Interviewer: The target is subunit A of the glutamine-hydrolyzing GMP synthase from Ignicoccus hospitalis: MVKVLVVAFGGQYNHLIKRSIERIGHEAALRPYNLPPPDEGEFDCVVFGGGPLTMPKDFDKVKGLEAYLRWKKPLLGICLGHQVLALLNGGEVGPSPKPEYGDVTIFVDDEDDILRGLAPSFRAWESHNEEVLREPPNSKVIAHSENTRVQALKYYNGPYYGVQFHPEVQHTEKGSLVFQNFVELCKR

The starting binder is this nanobody: QVQLQESGGGLVQPGGSLRLSCAASGFNLVVYRMSWVRQAPGEGREWVSDIRGVLANTFYADSVKGRFTIARDNVKNTLYLLMDSLKSDDTAVYYCARRTTVRSGFEPSDEYHWGQGTQVTVSS

Co-folded model of the target and the binder:
């Protein structure tokens, strides 16, 4: 049984992240983003959820989250969490020229770890005004859409991944595979 | 409004040291690529050093590696360039810059915001 900490940013989908992890037979706990991290020994993995904050404008409100990187445990950033993770690792976030809402086709560029079983493409739920404009050093873009170059990132400086789309939302085709692939990393 | 204000330049003898400062306002410098760039008389602009991201990854041009140190104070929102073992070839106007990625098409490009510059003169 894997224990996952879901760092919640006040978005409408954070409870769906918890539910998605529970549906695949693992434990999840929600923790507000603005509280200090709990004891790292309590959890095997971390997820940064979505929320209403705007990156990079609101970065001062989330700068304390770099503490989770020091755990050196698998970490998945979703939507806002993807953007925060990119900023923490030296990437750049800014306005999308063509914001995405609703069903979007995601093209899998590398079917490594987190996206295993999703190639060549799938439909995903999107709701974003900002995007990762330039990926961090020591990372690789592993998926894109027609309008957004960076839909998913794999990091080489730690066991970190980010996705711009919402795998926890019912409209995302095979979204549970993303969580299944992620928790397999947490068992190590 | 984005503003960058350099200070700390001056006249120094070869082998001497200087510390340049760049006060940033209107943005949090921690989330951007911050650079020092210099321009010698009659020359184009030459990149000197970058500091990037919350983890403060640092990068240097070969011509200054080992002699210059880029640093920042996140509380004061201020960028620094510590210059040691200065040579006459280091004489230039030094600019602080914020380098940002922007996108209008699929591929990203760069946009710069520049300070006014500070003069460093290394003379015997």
């Amino acid at each position: 049984m894997v224990k996952v900490l879901v760092v919640a940013f006040g978005g409408q989908y954070n409870h769906l992240i918890k539910r998605s992890i529970e549906r695949i037979g693992h434990e999840a706990a929600l923790r507000p983003y603005n509280l200090p991290p709990p004891d790292e020994g309590e959890f095997d993995c971390v997820v940064f959820g979505g929320g209403p904050l705007t990156m990079p404008k609101d970065f001062d409100k989330v700068k304390g989250l770099e503490a989770y990187l020091r755990w050196k445990k698998p970490l998945l950033g979703i939507c806002l969490g993807h953007q925060v993770l990119a900023l923490l690792n030296g990437g750049e976030v800014g306005p999308s020229p063509k914001p995405e809402y609703g069903d979007v086709t995601i093209f899998v560029d590398d079917e490594d770890d987190i996206l295993r079983g999703l190639a060549p493409s799938f439909r995903a739920w999107e709701s974003h005004n900002e995007e990762v404009l330039r990926e961090p050093p020591n990372s690789k873009v592993i998926a894109h859409s027609e309008n957004t170059r960076v839909q998913a990132l794999k990091y080489y400086n730690g066991p970190y991944y980010g996705v711009q789309f919402h795998p926890e939302v019912q409209h995302t085709e095979k979204g549970s595979l993303v969580f299944q692939n992620f928790v397999e990393l947490c068992k190590r | 409004q984005v503003q960058l204000q350099e200070s700390g330049g001056g006249l120094v003898q070869p082998g001497g040291s200087l510390r340049l400062s760049c006060a940033a306002s209107g943005f949090n410098l921690v989330v951007y690529r911050m650079s020092w760039v210099r321009q010698a008389p009659g020359e184009g602009r030459e990149w000197v050093s970058d500091i990037r991201g919350v983890l403060a990854n640092t990068f240097y041009a070969d011509s200054v590696k080992g002699r210059f140190t880029i640093a920042r104070d996140n509380v004061k929102n201020t960028l620094y360039l510590l210059m040691d073992s200065l040579k006459s070839d280091d004489t230039a106007v030094y600019y602080c810059a914020r380098r940002t990625t922007v996108r209008s098409g699929f591929e990203p490009s760069d946009e710069y915001h520049w300070g006014q510059g500070t003069q460093v003169t290394v003379s015997s």

Which site are we discussing?

Designer: A target surface with nonpolar Pro56, Phe59 and Leu87, acidic Asp60, Glu92 and Glu131, and basic Arg134 and Arg149. Numbering is sequential along each chain, with no antibody scheme. All structures and outcomes here are predictions, untested by experiment.

Interviewer: What about the binder's Val31 to His in CDR1, with Pro108 to Asp in CDR3?

Designer: The starting design, our first parent, has no reliable pose, so its contacts are unknown. This mutant is probably inferior by the score, and has no reliable pose either.

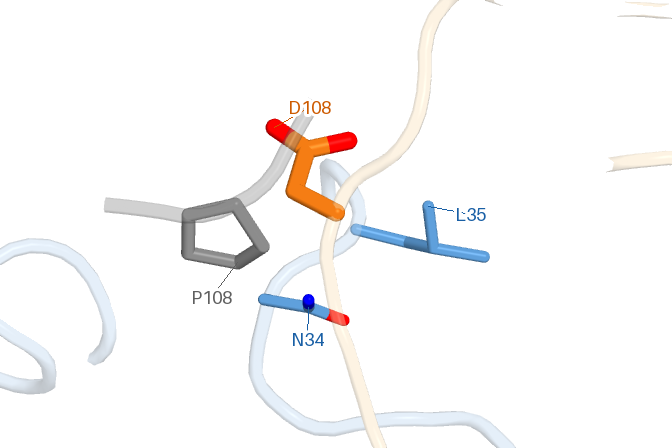
Pro108 to Asp near target Asn34 and Leu35, with the overlaid old side chain gray, the new one orange and target residues blue. Each close-up shows one of several predicted models, with close polar atoms joined by dashes; the text goes by what most predictions agree on, which may be fewer bonds.

Interviewer: Asn28 to Thr and Val31 to Leu in CDR1, plus Phe106 to Asp in CDR3?

Designer: They are expected to hurt, with some doubt. The binder's placement remains uncertain.

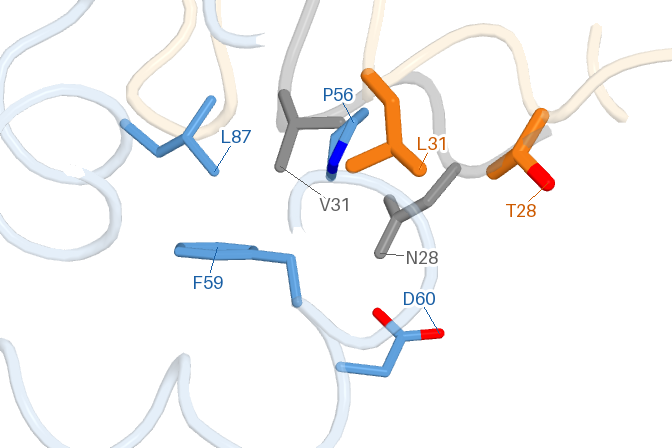
Val31 to Leu and Asn28 to Thr, with target Pro56, Phe59, Asp60 and Leu87.

Interviewer: Leu55 to Met in CDR2 and Arg103 to Thr in CDR3?

Designer: Probably inferior to the parent, with no dependable contacts to explain why.

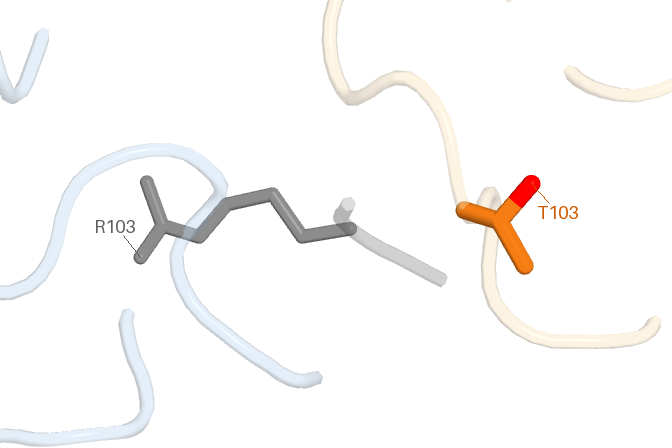
Arg103 to Thr, with no target residue close enough to draw.

Interviewer: One replacement per loop: Tyr32 to Trp, Gly53 to Tyr and Ser109 to Glu?

Designer: These likely hurt. The larger side chains bring no settled pose.

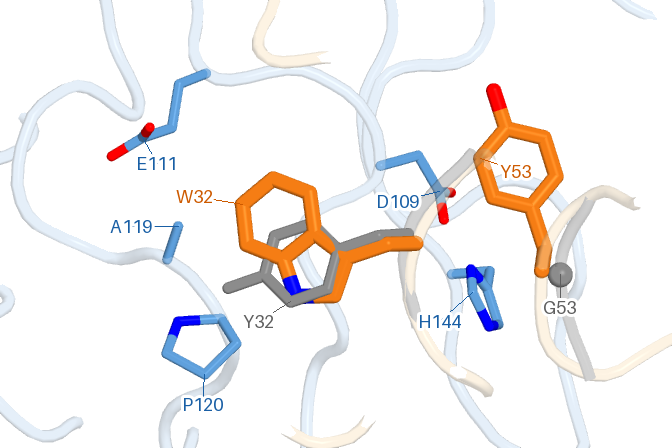
Tyr32 to Trp and Gly53 to Tyr, with target Asp109, Glu111, Pro120 and His144.

Interviewer: Asn28 to Thr, Val31 to Ile and Leu55 to Ala?

Designer: By the score, this mutant is probably inferior, and where it sits is unclear.

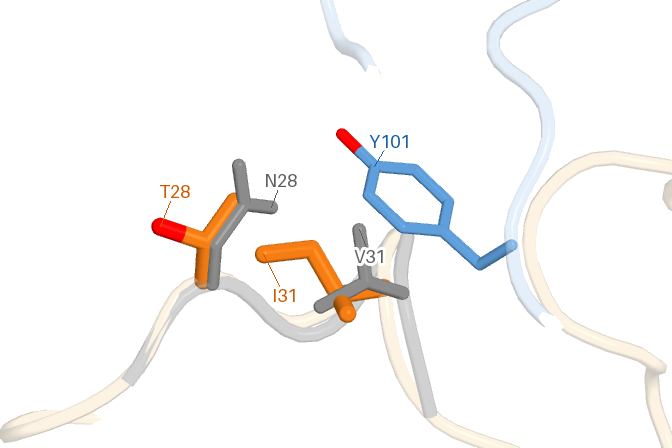
Val31 to Ile and Asn28 to Thr, with target Tyr101.

Interviewer: Arg33 to Trp in CDR1, Val54 to Ile in CDR2 and Arg103 to Ser?

Designer: That set is tentatively expected to hurt. It removes two positive charges, but no trustworthy pose links that to the result.

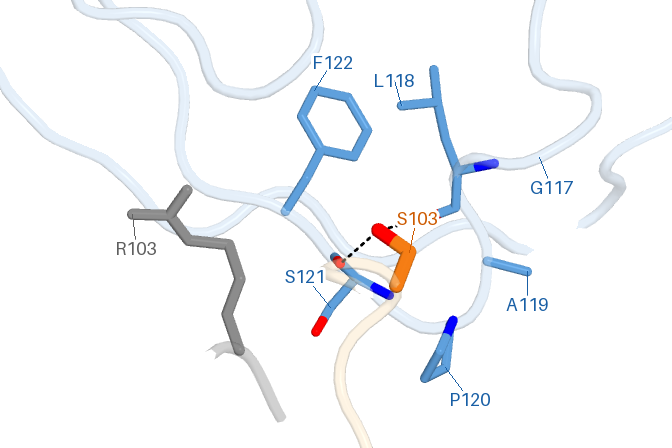
Arg103 to Ser, with target Gly117 through Phe122.

Interviewer: Thr101 to Tyr and Arg103 to Asn, both in CDR3?

Designer: Likely inferior, again without a clear placement. The starting design remains the parent.

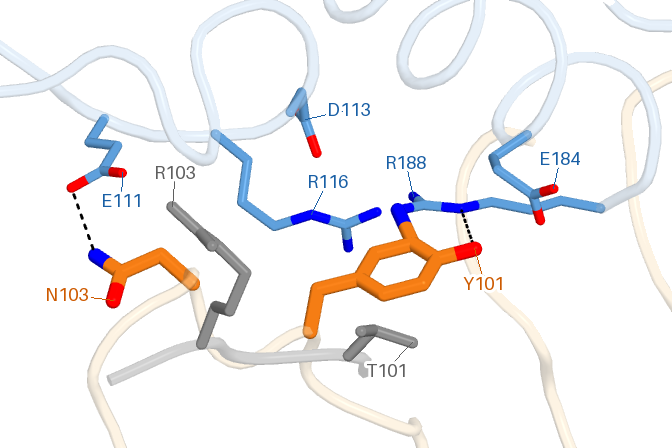
Arg103 to Asn and Thr101 to Tyr, with target Glu111, Asp113, Arg116, Glu184 and Arg188.

Interviewer: Asn28 to Lys, Pro108 to Tyr and Ser109 to Asp?

Designer: This mutant is superior by the score and becomes the parent. A pose emerges in which Tyr108 lies against target Arg149 and hydrogen-bonds to it. Lys28 grazes target Asp60, and Asp109 grazes target Arg134. Complementary charges may contribute, as may freeing CDR3 from a rigid proline, but no single replacement can take the credit.

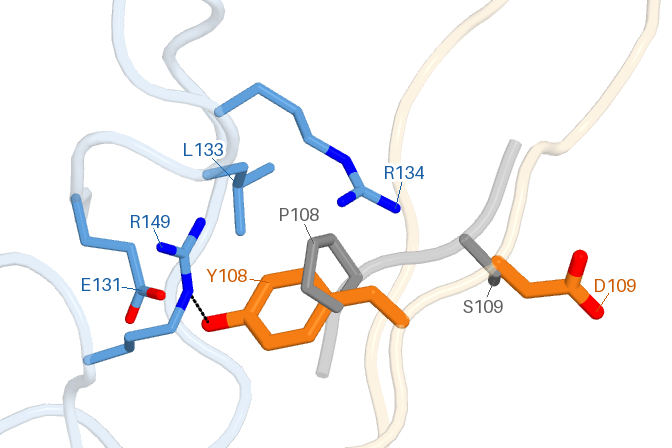
Pro108 to Tyr and Ser109 to Asp, with target Glu131, Leu133, Arg134 and Arg149.

Interviewer: Val31 to Phe, Val54 to Met and Thr101 to Trp?

Designer: In the parent, both valines rest on target Phe59, and Val31 also meets target Pro56. Thr101 hydrogen-bonds to the target's Glu92 and Arg134 and touches its Leu133. The mutant is about level by the score, so the parent stays. Its pose differs, however: Phe31 and Trp101 meet target Tyr156, while Met54 meets target Pro159. The bulkier side chains may suit another surface about equally well.

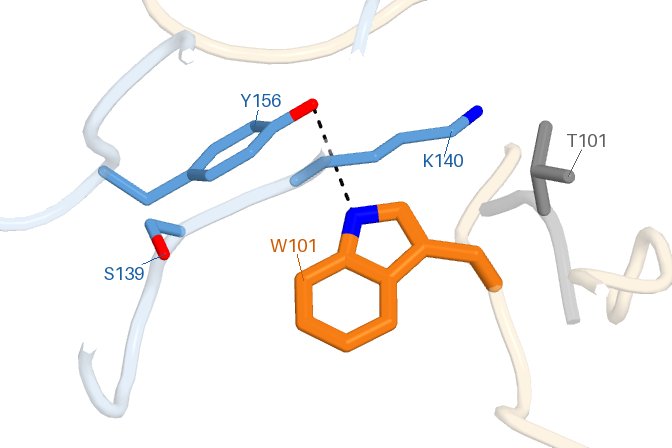
Thr101 to Trp, with target Ser139, Lys140 and Tyr156.

Interviewer: Phe106 to Arg and Tyr108 to Leu?

Designer: Both rings lean on target Arg149, and Phe106 also touches target Thr148. The pair is expected to help and is carried forward. Leu108 keeps the packing against Arg149 without the hydrogen bond, while Arg106 only skims target His144 and Arg149. These contacts don't explain the gain.

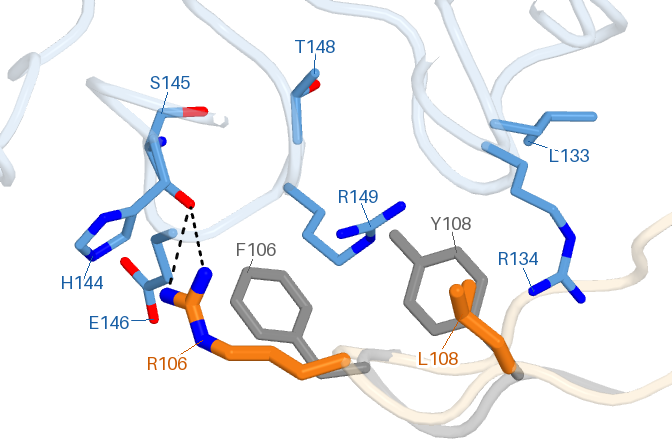
Phe106 to Arg and Tyr108 to Leu, with target Arg134, His144, Thr148 and Arg149.

Interviewer: Leu55 to Asn and Arg103 to Ala?

Designer: Leu55 sits against target Asn89. Arg103 lies on the target's Pro97, forms a salt bridge with its Glu131 and hydrogen-bonds to its Asn147 backbone. The mutant is far inferior by the score and has no dependable pose. Alanine cannot supply arginine's polar contacts, a plausible cause, though losing the leucine may matter too.

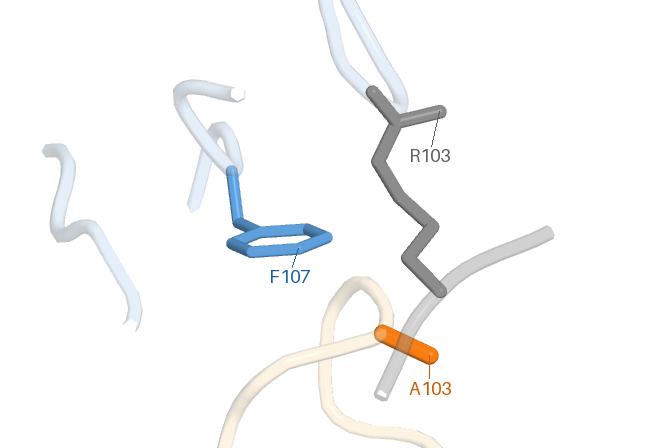
Arg103 to Ala, with target Phe107.

Interviewer: Tyr32 to Trp and Thr101 to Asp?

Designer: Tyr32 just brushes target Pro56, while Thr101 links target Glu92 and Arg134. These replacements are expected to hurt greatly. The binder shifts, putting Trp32 on target Tyr156. Asp101 pairs with target Lys140 but lies near the target's like-charged Asp110 and Asp112. At the original site, an acid might be repelled by Glu92, although the tryptophan's effect can't be separated.

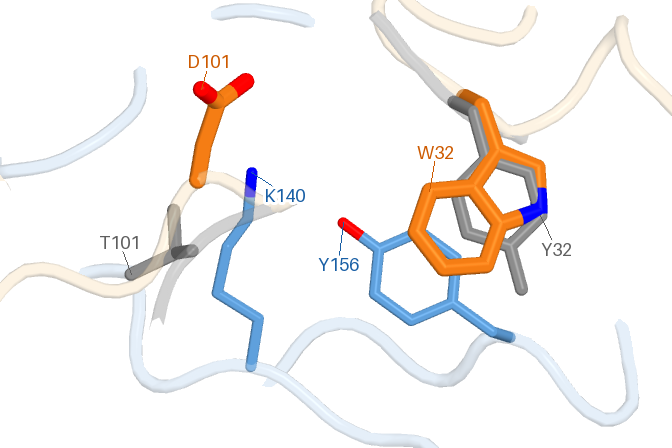
Thr101 to Asp and Tyr32 to Trp, with target Lys140 and Tyr156.

Interviewer: Thr100 to His and Asp110 to Gln, in CDR3?

Designer: Thr100 scarcely reaches target Glu92, and the binder's Asp110 forms a salt bridge with target Arg134. By the score the mutant is far inferior, and its pose is uncertain. Neutral glutamine gives up the charge pair, and histidine may crowd the loop.

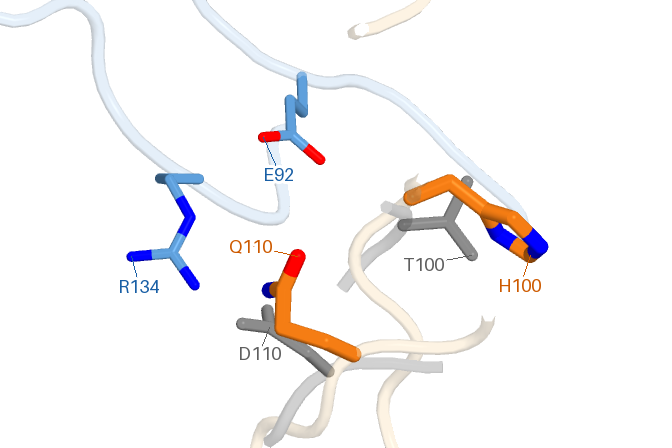
Asp110 to Gln and Thr100 to His, with target Glu92 and Arg134.

Interviewer: Lys28 to Asn, Arg106 to Phe and Leu108 to Pro?

Designer: Lys28 lightly touches target Asp60, Arg106 skims target His144 and Arg149, and Leu108 rests on that same arginine. Reverting them is expected to hurt badly, and no reliable pose survives. Only Asp109 now differs from the start, so that replacement alone appears unable to hold the binder in place.

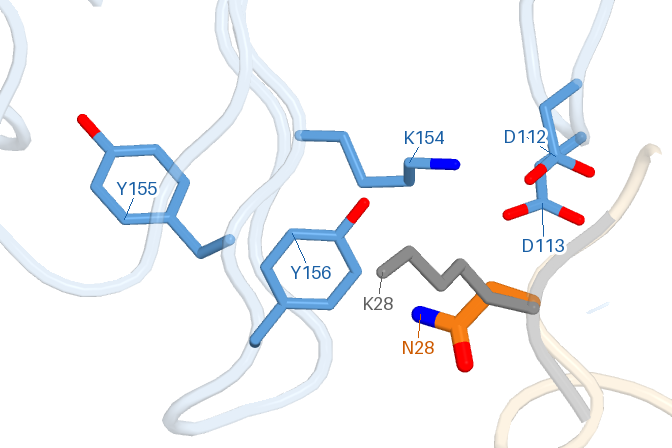
Lys28 to Asn, with target Asp112, Asp113, Lys154, Tyr155 and Tyr156.

Interviewer: Thr58 to Met in CDR2, with Thr100 to Val and Arg106 to Tyr?

Designer: Thr58 has no consistent target contact. Thr100 is marginal at target Glu92, as is Arg106 at target His144 and Arg149. The mutant is superior by the score and becomes the parent. Tyr106 packs against His144 and Arg149 and hydrogen-bonds to the target's Ser145 backbone, while Met58 and Val100 gain no contacts. A neutral ring plausibly suits this basic patch better than arginine, though the three replacements aren't separated.

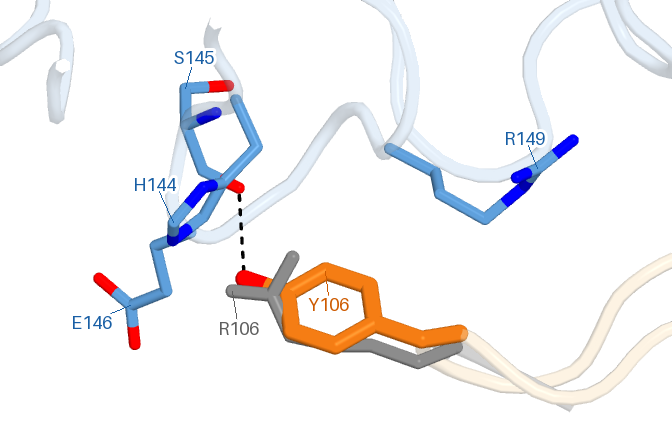
Arg106 to Tyr, with target His144, Ser145, Glu146 and Arg149.

Interviewer: Val54 to Met, with Arg99 to Asn and Arg103 to Trp in CDR3?

Designer: Val54 nestles against target Phe59 and Leu87, Arg99 grazes target Glu92, and Arg103 holds target Pro97, Glu131 and Asn147. The result is far inferior by the score, with no settled pose. Tryptophan offers bulk but no salt bridge, which again suggests a role for Arg103, though the other replacements may share the blame.

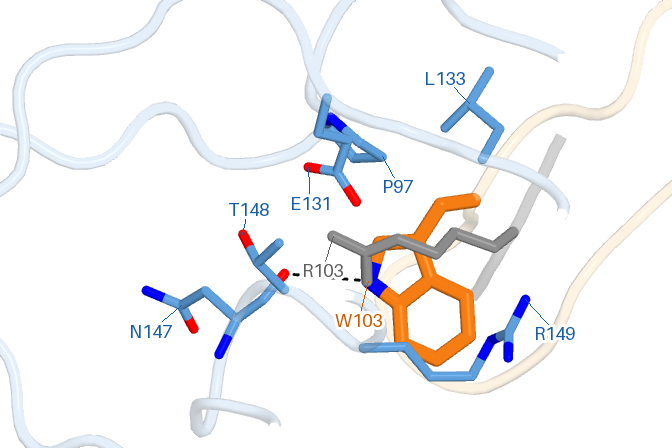
Arg103 to Trp, with target Pro97, Glu131, Leu133 and Asn147.

Interviewer: Lys28 to Asp, Arg33 to Val and Tyr106 to Ser?

Designer: In this parent, Lys28 forms a salt bridge with target Asp60. Arg33 forms another with target Glu92, despite lying near target Arg134, and Tyr106 covers target His144 and Arg149. The set is expected to hurt severely, and placement becomes unreliable. Reversing one charge, deleting another and removing the ring could each contribute.

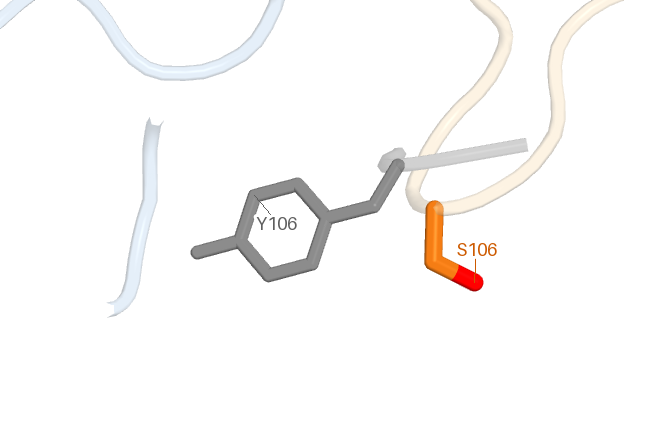
Tyr106 to Ser, with no target residue close enough to draw.

Interviewer: Which design is best overall?

Designer: The one carrying Lys28, Met58, Val100, Tyr106, Leu108 and Asp109. It is far superior to the start by the score, with a moderately confident predicted interface: QVQLQESGGGLVQPGGSLRLSCAASGFKLVVYRMSWVRQAPGEGREWVSDIRGVLANMFYADSVKGRFTIARDNVKNTLYLLMDSLKSDDTAVYYCARRVTVRSGYELDDEYHWGQGTQVTVSS

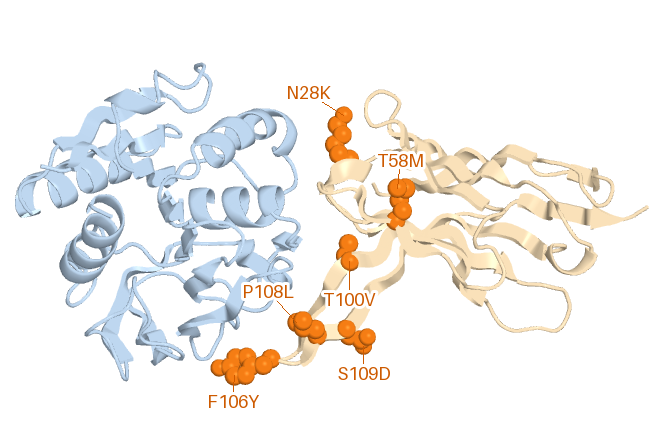
The final complex, with the target pale blue, the binder pale orange and side chains that differ from the start as orange spheres.

Interviewer: What does this target want from a binder?

Designer: The predictions favor matched charges: binder Lys28, Arg33 and Arg103 facing target Asp60, Glu92 and Glu131, and binder Asp110 facing target Arg134. They favor a small, neutral hydrogen-bonding residue at 101, with tyrosine at 106 and leucine at 108 against target Arg149. Aliphatic side chains at 31, 54 and 55 cover the target's Pro56, Phe59, Leu87 and Asn89.

They disfavor combinations that remove those salt bridges, put an acid at 28 or 101, or restore proline at 108. Added bulk at 31, 54 and 101 moves the binder without predicted gain. Because the replacements come in groups, each preference at a single position remains an inference.